# Fitting a nanobody to a winged helix domain

How can one binder accommodate charged side chains, exposed backbone and nonpolar patches at once? This is the problem posed by a site on a bacterial winged helix DNA-binding domain-containing protein. Its helices and strands mix lysine, arginine and glutamate with phenylalanine, valine and proline, and any polar group that a binder buries needs a partner to replace the water it loses.

Target sequence: MEIDKIIHEPARLRIMMILAGLEQADFKFLVTTLSLTRGNLSRHMEKLESAGYLKVKKSFKGKVPNTSYQLTQEGSKALAQYWENLDAVRRSGEPLINTDS

Starting nanobody sequence: QVQLVESGGGMVQPGGSLRLSCAASGFTFSDYDMSWVRRAPGKGPEWVSVISKYTGSASYADSVEGRFTISRDNAKNTLYLQMNSLKPEDTALYYCAREDYDGDDLYLYWGQGTQVTVSS

Structure prediction before any mutation:
């Protein structure tokens, strides 16, 4: 069973879970919600982007530039697979209960 | 000192192509995500594309996706925008932009721009 090392990191898992639940979030919201420094969050977002798991949307709110993020289709599939693989690892560590009938 | 000099603009018919260039100097080009931003007559700025410093991953505005391609050459400190299938709506002053932060606030450093005009 293979655990996705890109997702299997506390901050990156939280980022992906937030994006899955909210469909998109901007950079400032993520900094505040995760209590990360800008540099730390930026590094995690770059790793997720490089893996193809999220896309970056740049825009202007009036004259103020804004960065927001969404999961890609690949990211959504990878997160679902991550939970399936993690669940399988959890099951393999549970005591076997006698189930013969 | 930071300088961004755009070039390659001009007049072209609808359906045509242009390639914009941006020569960067005064900073370590490879350390920055780079963007193209455009400003149409009488309108505010519109983000067109961004390219990642790490992998060259790119994002585009919906209005240009599939027609425009951003790229960079870190050895030449140069940013490019290949614009295909140009439409009259693409007429604008195009800026090369570097993203900077003041605390948590994002701002852009950009040059004077290069004019692109798409008309019959």
């Amino acid at each position: 069973m293979e655990i996705d090392k890109i997702i299997h990191e506390p901050a990156r898992l939280r980022i992906m879970m937030i994006l899955a639940g909210l469909e998109q979030a901007d950079f400032k919201f993520l900094v505040t919600t995760l209590s990360l420094t800008r540099g730390n969050l930026s590094r995690h977002m770059e790793k997720l982007e490089s893996a193809g798991y999220l896309k970056v949307k740049k825009s202007f709110k009036g004259k103020v530039p804004n960065t927001s993020y969404q999961l890609t289709q690949e990211g959504s599939k990878a997160l679902a697979q991550y939970w399936e693989n993690l669940d399988a690892v959890r099951r393999s560590g549970e005591p076997l209960i006698n189930t013969d009938s | 000192q930071v300088q961004l000099v755009e070039s390659g603009g001009g007049m072209v018919q609808p359906g045509g192509s242009l390639r914009l260039s941006c020569a960067a100097s005064g900073f370590t080009f490879s350390d920055y995500d780079m963007s193209w931003v455009r400003r149409a007559p009488g309108k505010g700025p519109e983000w067109v594309s961004v390219i990642s410093k790490y992998t060259g991953s790119a994002s585009y505005a919906d209005s240009v996706e599939g027609r425009f391609t951003i790229s960079r050459d870190n050895a030449k400190n140069t940013l490019y925008l290949q614009m295909n299938s140009l439409k009259p709506e693409d007429t604008a002053l195009y800026y090369c932009a570097r993203e900077d932060y003041d605390g948590d606030d994002l701002y852009l450093y950009w040059g004077q721009g290069t004019q692109v005009t798409v008309s019959s």

All structures and changes in binding described here are computational predictions, not observations. Residues are numbered sequentially along each chain, not by an antibody scheme. Each mutant is compared with its parent, the best design up to that point.

## S59F, Y101Q and G103D

In the parent, S59 in CDR2 hydrogen-bonds to the backbone of target V56. In CDR3, Y101 rests against target R38, and the G103 backbone hydrogen-bonds to the same arginine. When S59F, Y101Q and G103D are applied, binding is expected to weaken greatly. The mutant has no reliable pose, so the loss cannot be traced to one change. The parent stays.

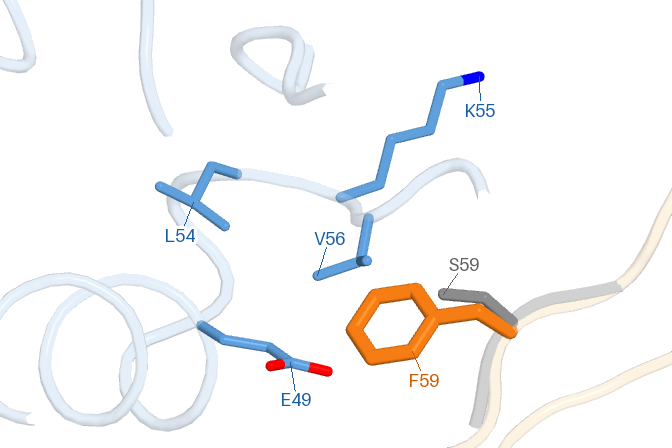
S59F laid onto the parent's pose near target E49, L54, K55 and V56, with the old side chain gray, the new one orange and target residues blue. These views use one predicted model apiece and draw its polar contacts as dashes; the text goes by what most predictions agree on, which may be fewer bonds.

## T55Q, D105E and L106F

Binder T55 lies against target S50, D105 grazes target K28, and L106 covers target P65. Checked computationally, the combination of T55Q, D105E and L106F looks like a downgrade and is set aside. All three side chains grow, so crowding is possible, but the pose is too uncertain to show it.

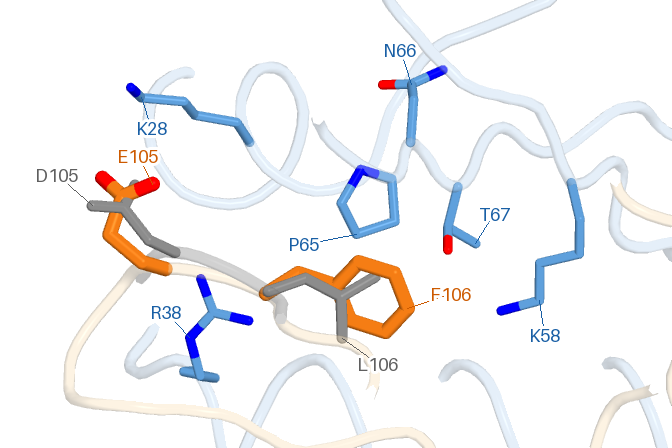
L106F and D105E, with target K28, R38, K58 and P65 to T67.

## S59Y, Y101W and G103S

These changes enlarge S59, which bonds to the target V56 backbone, along with Y101 and G103, both partners of target R38. The prediction is reduced binding, and the parent is kept. With no dependable placement for the mutant, the contacts offer no explanation.

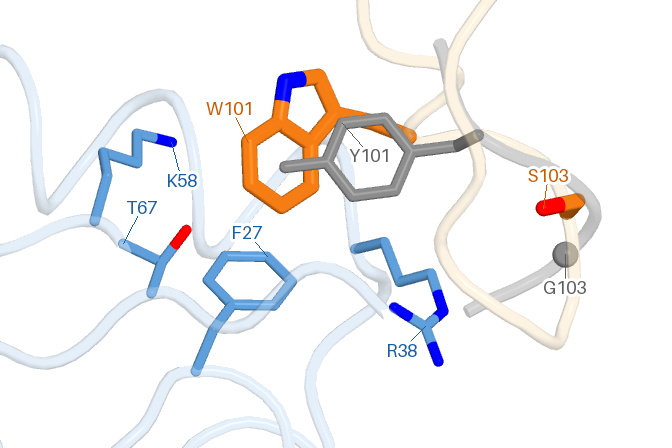
Y101W and G103S, with target F27, R38, K58 and T67.

## L106R

The leucine over target P65 becomes a long, positively charged arginine. In the presence of L106R, modelled binding appears diminished, so the change is dropped. Where the arginine settles is unclear, but its charge may be unwelcome on a face that already carries target R38 and K58.

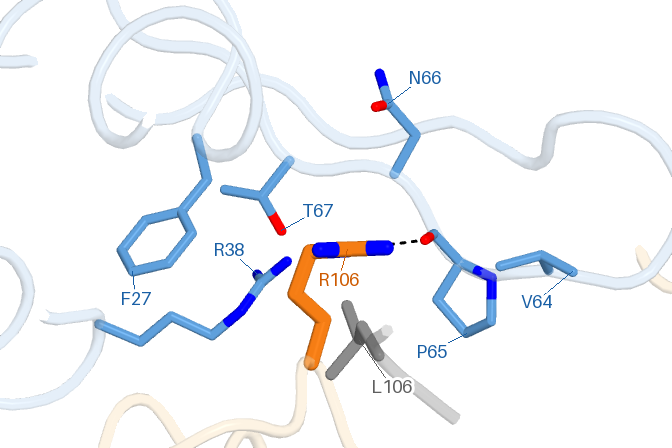
L106R, with target F27, R38 and V64 to T67.

## E99W

E99 in CDR3 lies along target K58 and forms a salt bridge with it. With E99W, the predicted interface is far worse than the parent's, and glutamate stays. No trustworthy pose emerges. Tryptophan probably removes the lysine's counter-charge while adding bulk that is hard to house.

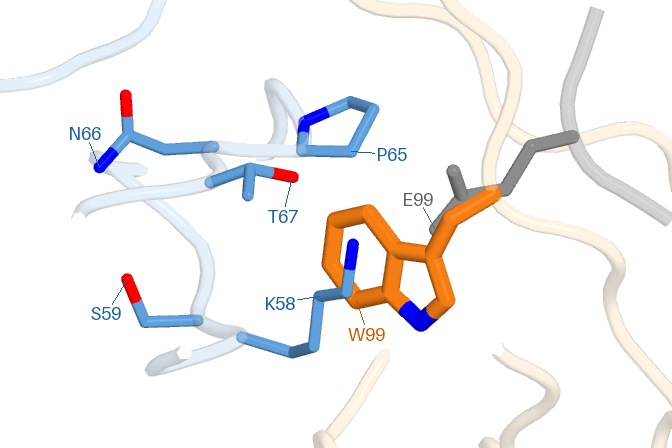
E99W, with target K58, S59 and P65 to T67.

## K53N

K53 in CDR2 forms a salt bridge with target E46. Following K53N, the complex is predicted to be about equally stable, and the parent is retained. The shorter asparagine only brushes the glutamate. This salt bridge therefore seems to contribute little, as often happens when the attraction between two charges barely repays their loss of water.

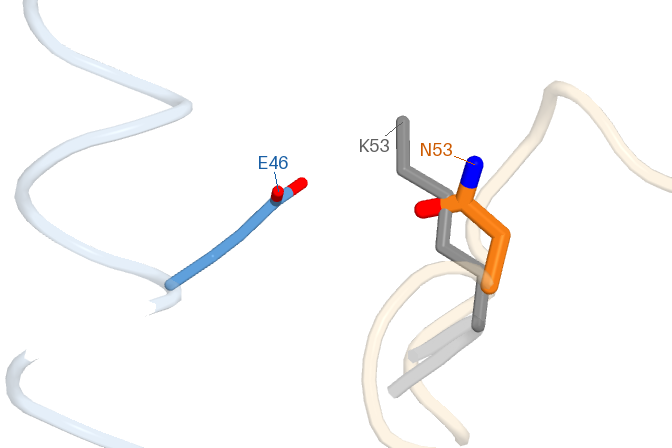
K53N, with target E46.

## L106E

The leucine resting on target P65 now gives way to a negatively charged glutamate. When L106E is applied, binding is expected to strengthen, and this mutant becomes the parent.

E106 still touches target P65, extends along N66 and T67, and hydrogen-bonds to both the backbone and side chain of that threonine. Its methylene groups likely preserve some of leucine's packing while its carboxylate satisfies polar groups on the strand. Elsewhere, binder S52 gains a hydrogen bond to target E46 and Y101 reaches target F27. The K53 salt bridge is lost, as is the contact between T55 and target S50.

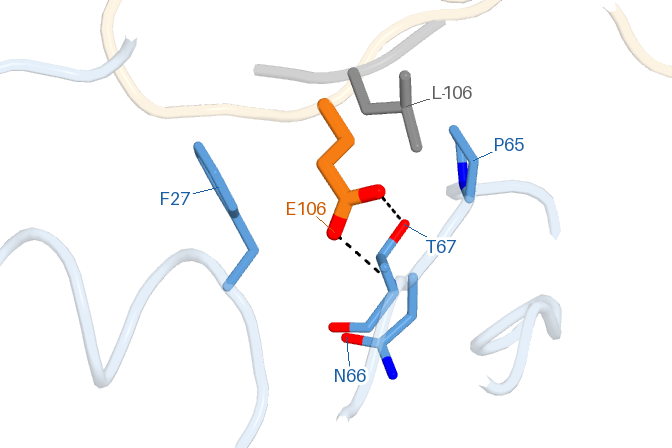
L106E, with target F27, P65, N66 and T67.

## Y101D

The ring of binder Y101 now lies against target F27 and R38. In the calculation, Y101D looks like a severe downgrade, so tyrosine is kept. An aspartate beside an arginine might seem attractive, yet the mutant cannot be placed reliably. A short carboxylate probably cannot replace the broad surface that a ring offers these two residues.

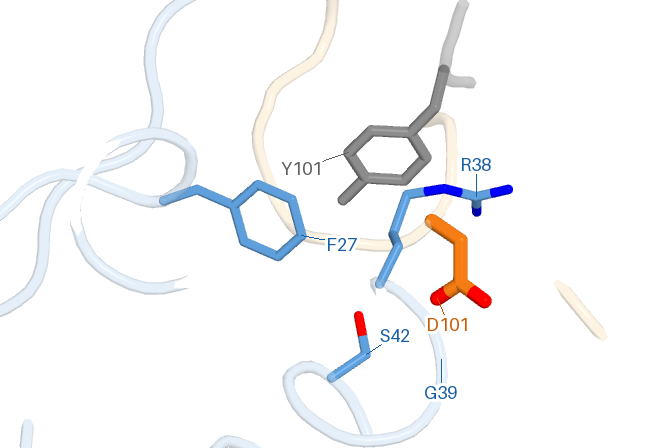
Y101D laid onto the parent's pose, with target F27, R38, G39 and S42.

## S59W

In this parent, binder S59 only skims target E49 and V56. The prediction for S59W is enhanced binding, and the change is carried forward.

W59 hydrogen-bonds to the backbone of target V56 and lies across target V56 and K58. Framework W47 also gains a hydrogen bond to the backbone of the target's own S59. The indole likely helps by combining a wide nonpolar face with a hydrogen-bond donor. Phenylalanine and tyrosine appeared here only alongside other changes, so those mutants could not rule out an aromatic residue.

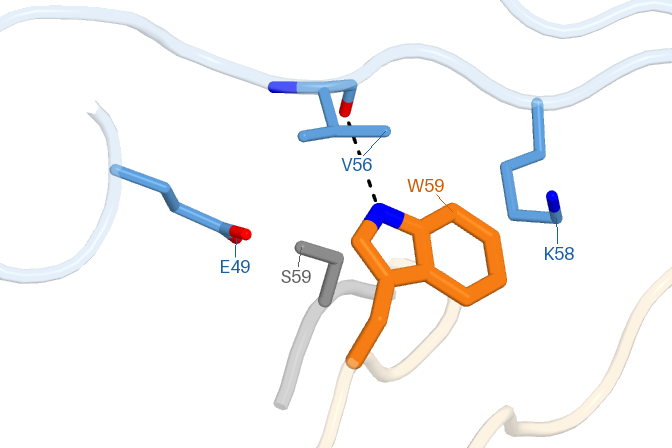
S59W, with target E49, V56 and K58.

## T55Y, Y101V and G103D

Binder T55 now hydrogen-bonds to target E46, Y101 covers target F27 and R38, and the G103 backbone bonds to that arginine. In the presence of T55Y, Y101V and G103D, computed binding appears sharply diminished, and the parent stands. Losing the ring at 101 is a plausible cause, but the pose is unresolved and the three effects cannot be separated.

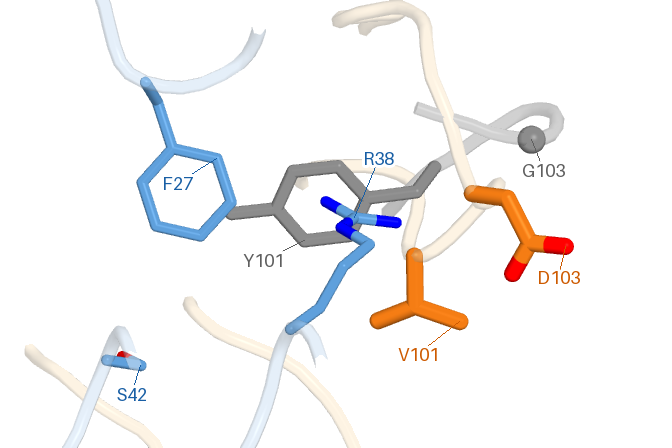
Y101V and G103D, with target F27, R38 and S42.

## D105Y

In the current parent, D105 forms a salt bridge with target K28. The predicted interface for D105Y is worse than the parent's, so aspartate remains. The tyrosine makes no lasting contact with the target, which suggests that a useful charge pair has been given up with nothing in return.

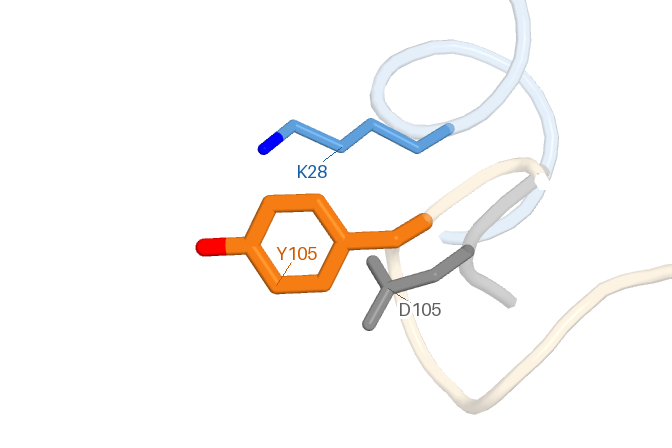
D105Y, with target K28.

## S52F, T55S and D104T

Binder S52 and T55 both hydrogen-bond to target E46, while D104 lightly touches target K28, V31, T32 and R38. Following S52F, T55S and D104T, the complex is predicted to be more stable, and all three changes enter the parent.

F52 presses against target E46 and V56, S55 bonds to that glutamate through both backbone and side chain, and T104 settles against target K28. In addition, the binder's Y54 backbone bonds to target E46, and S57 to target E49. The gain may come from adding packing while keeping the glutamate supplied with polar partners, although no single change can take the credit.

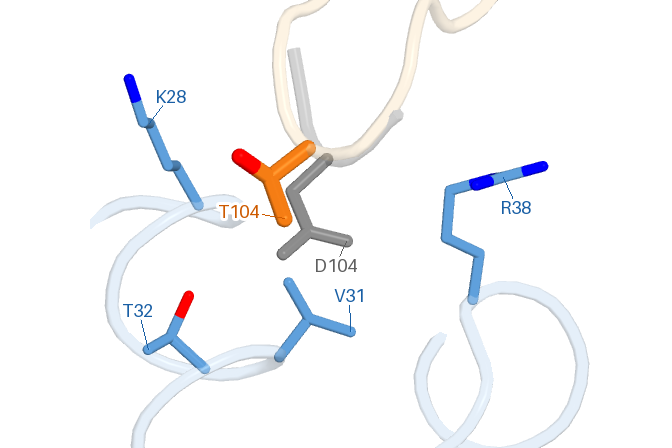
D104T, with target K28, V31, T32 and R38.

## S57N

S57 in CDR2 makes a hydrogen bond to target E49. When S57N is applied, modelled binding should strengthen, and the mutant takes over as parent. N57 keeps that bond and adds one to target S50. The amide reaches farther than a hydroxyl and has separate donor and acceptor groups, which probably lets it span these neighbors on the helix.

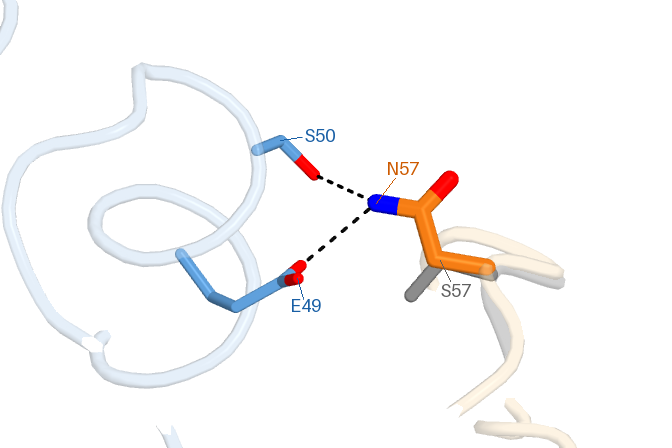
S57N, with target E49 and S50.

## K53R

Binder K53 now makes only glancing contact with target S42 and E46. Checked computationally, K53R looks about neutral, and lysine stays. The arginine hydrogen-bonds to target S42 without evident benefit. Together with K53N, this suggests a tolerant position where a polar contact can come or go at little cost.

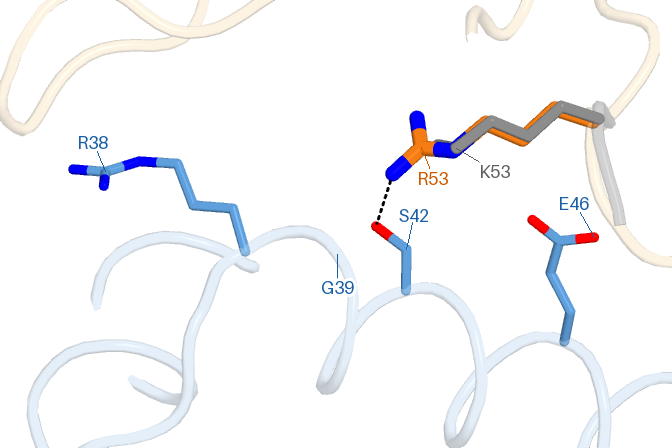
K53R, with target R38, G39, S42 and E46.

## Y101H

The tyrosine against target F27 and R38 is exchanged for a smaller aromatic residue. The prediction is that Y101H leaves binding essentially unchanged, so the parent is kept. Histidine lies against the same two residues, implying that a well-fitting flat ring matters more than tyrosine's hydroxyl.

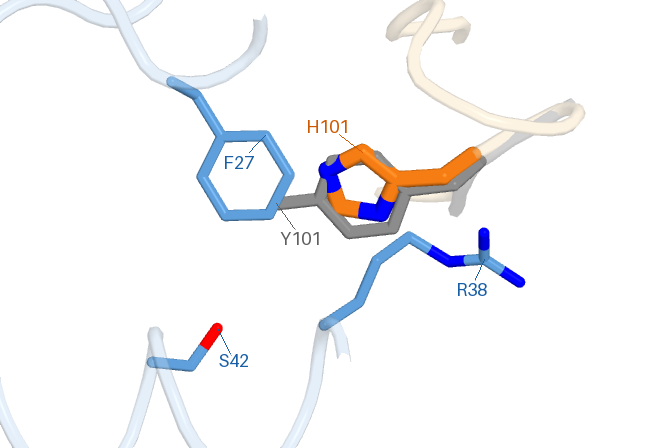
Y101H, with target F27, R38 and S42.

## Y101E

The same tyrosine, still covering target F27 and R38, is replaced by glutamate. In the presence of Y101E, predicted binding appears greatly diminished, and the change is discarded.

E101 finds no steady partner, and contacts shift along CDR3. The G103 backbone loses its bond to target R38, and T104 leaves target K28 and V31. Binder D102 and T104 now lean on the arginine, and D105 on target P65. The ring at 101 thus seems to position the loop as well as touch the target, which would also account for Y101D.

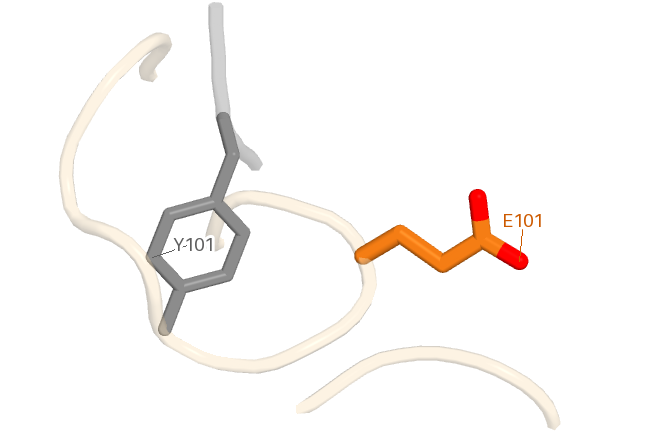
Y101E, with the parent binder laid onto the mutant's pose and no target residue close enough to be drawn.

## W59S, G103D and T104D

Binder W59 covers target V56 and K58 and bonds to the valine's backbone. The G103 backbone bonds to target R38, and T104 rests on target K28 and V31. With W59S, G103D and T104D, the predicted interface is worse than the parent's, and none of the changes is kept.

Both hydrogen bonds survive, but the packing at 59 disappears and D104 only grazes target K28 and R38. Binder W47 loses its bond to target S59, Y54 leaves target S42, and F52 shifts from target E46 to E49, while K53 regains its salt bridge. Lost packing is a likely cause, although the share of each change is unknown.

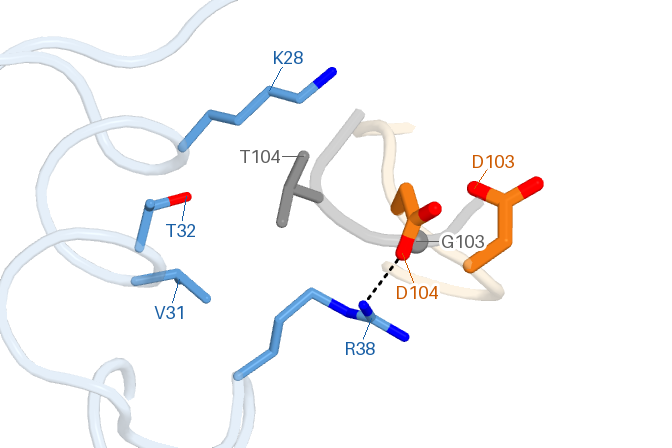
T104D and G103D, with target K28, V31, T32 and R38.

## What this target wants from a binder

The best design carries S52F, T55S, S57N, S59W, D104T and L106E. It is predicted to bind far better than the starting nanobody, and its interface is modelled with confidence.

Final sequence: QVQLVESGGGMVQPGGSLRLSCAASGFTFSDYDMSWVRRAPGKGPEWVSVIFKYSGNAWYADSVEGRFTISRDNAKNTLYLQMNSLKPEDTALYYCAREDYDGTDEYLYWGQGTQVTVSS

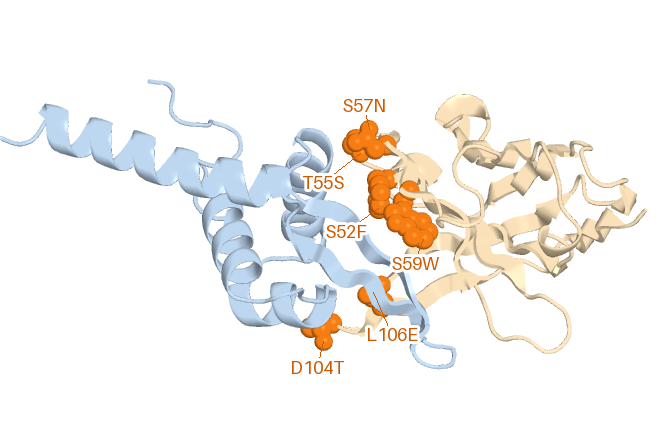
The whole final complex, with the target pale blue, the binder pale orange and the side chains that differ from the start as orange spheres.

Along the target's strands, the predictions favor side chains that both pack and make polar bonds: tryptophan at binder position 59 for target V56 and K58, glutamate at 99 for that lysine, and glutamate at 106 for target P65 to T67. Binder V37, P45, W47, L108 and W110 surround target F60 with nonpolar surface, although none of them is varied here.

On the helices, the predictions favor tyrosine or histidine at 101 against target F27 and R38, aspartate at 105 opposite target K28, and asparagine at 57 beside target E49 and S50. Binder F52, S55 and T104 are favored as a group. Position 53 accepts lysine, asparagine or arginine. Glycine is the cautious choice at 103, where replacements appear only in combinations that fare worse.

The predictions argue against an acidic residue at 101, arginine at 106, and trading the carboxylate at 99 or 105 for a bulky ring. Charge appears to help only where the geometry suits it: glutamate is favored at 106 and strongly disfavored at 101, in the same loop.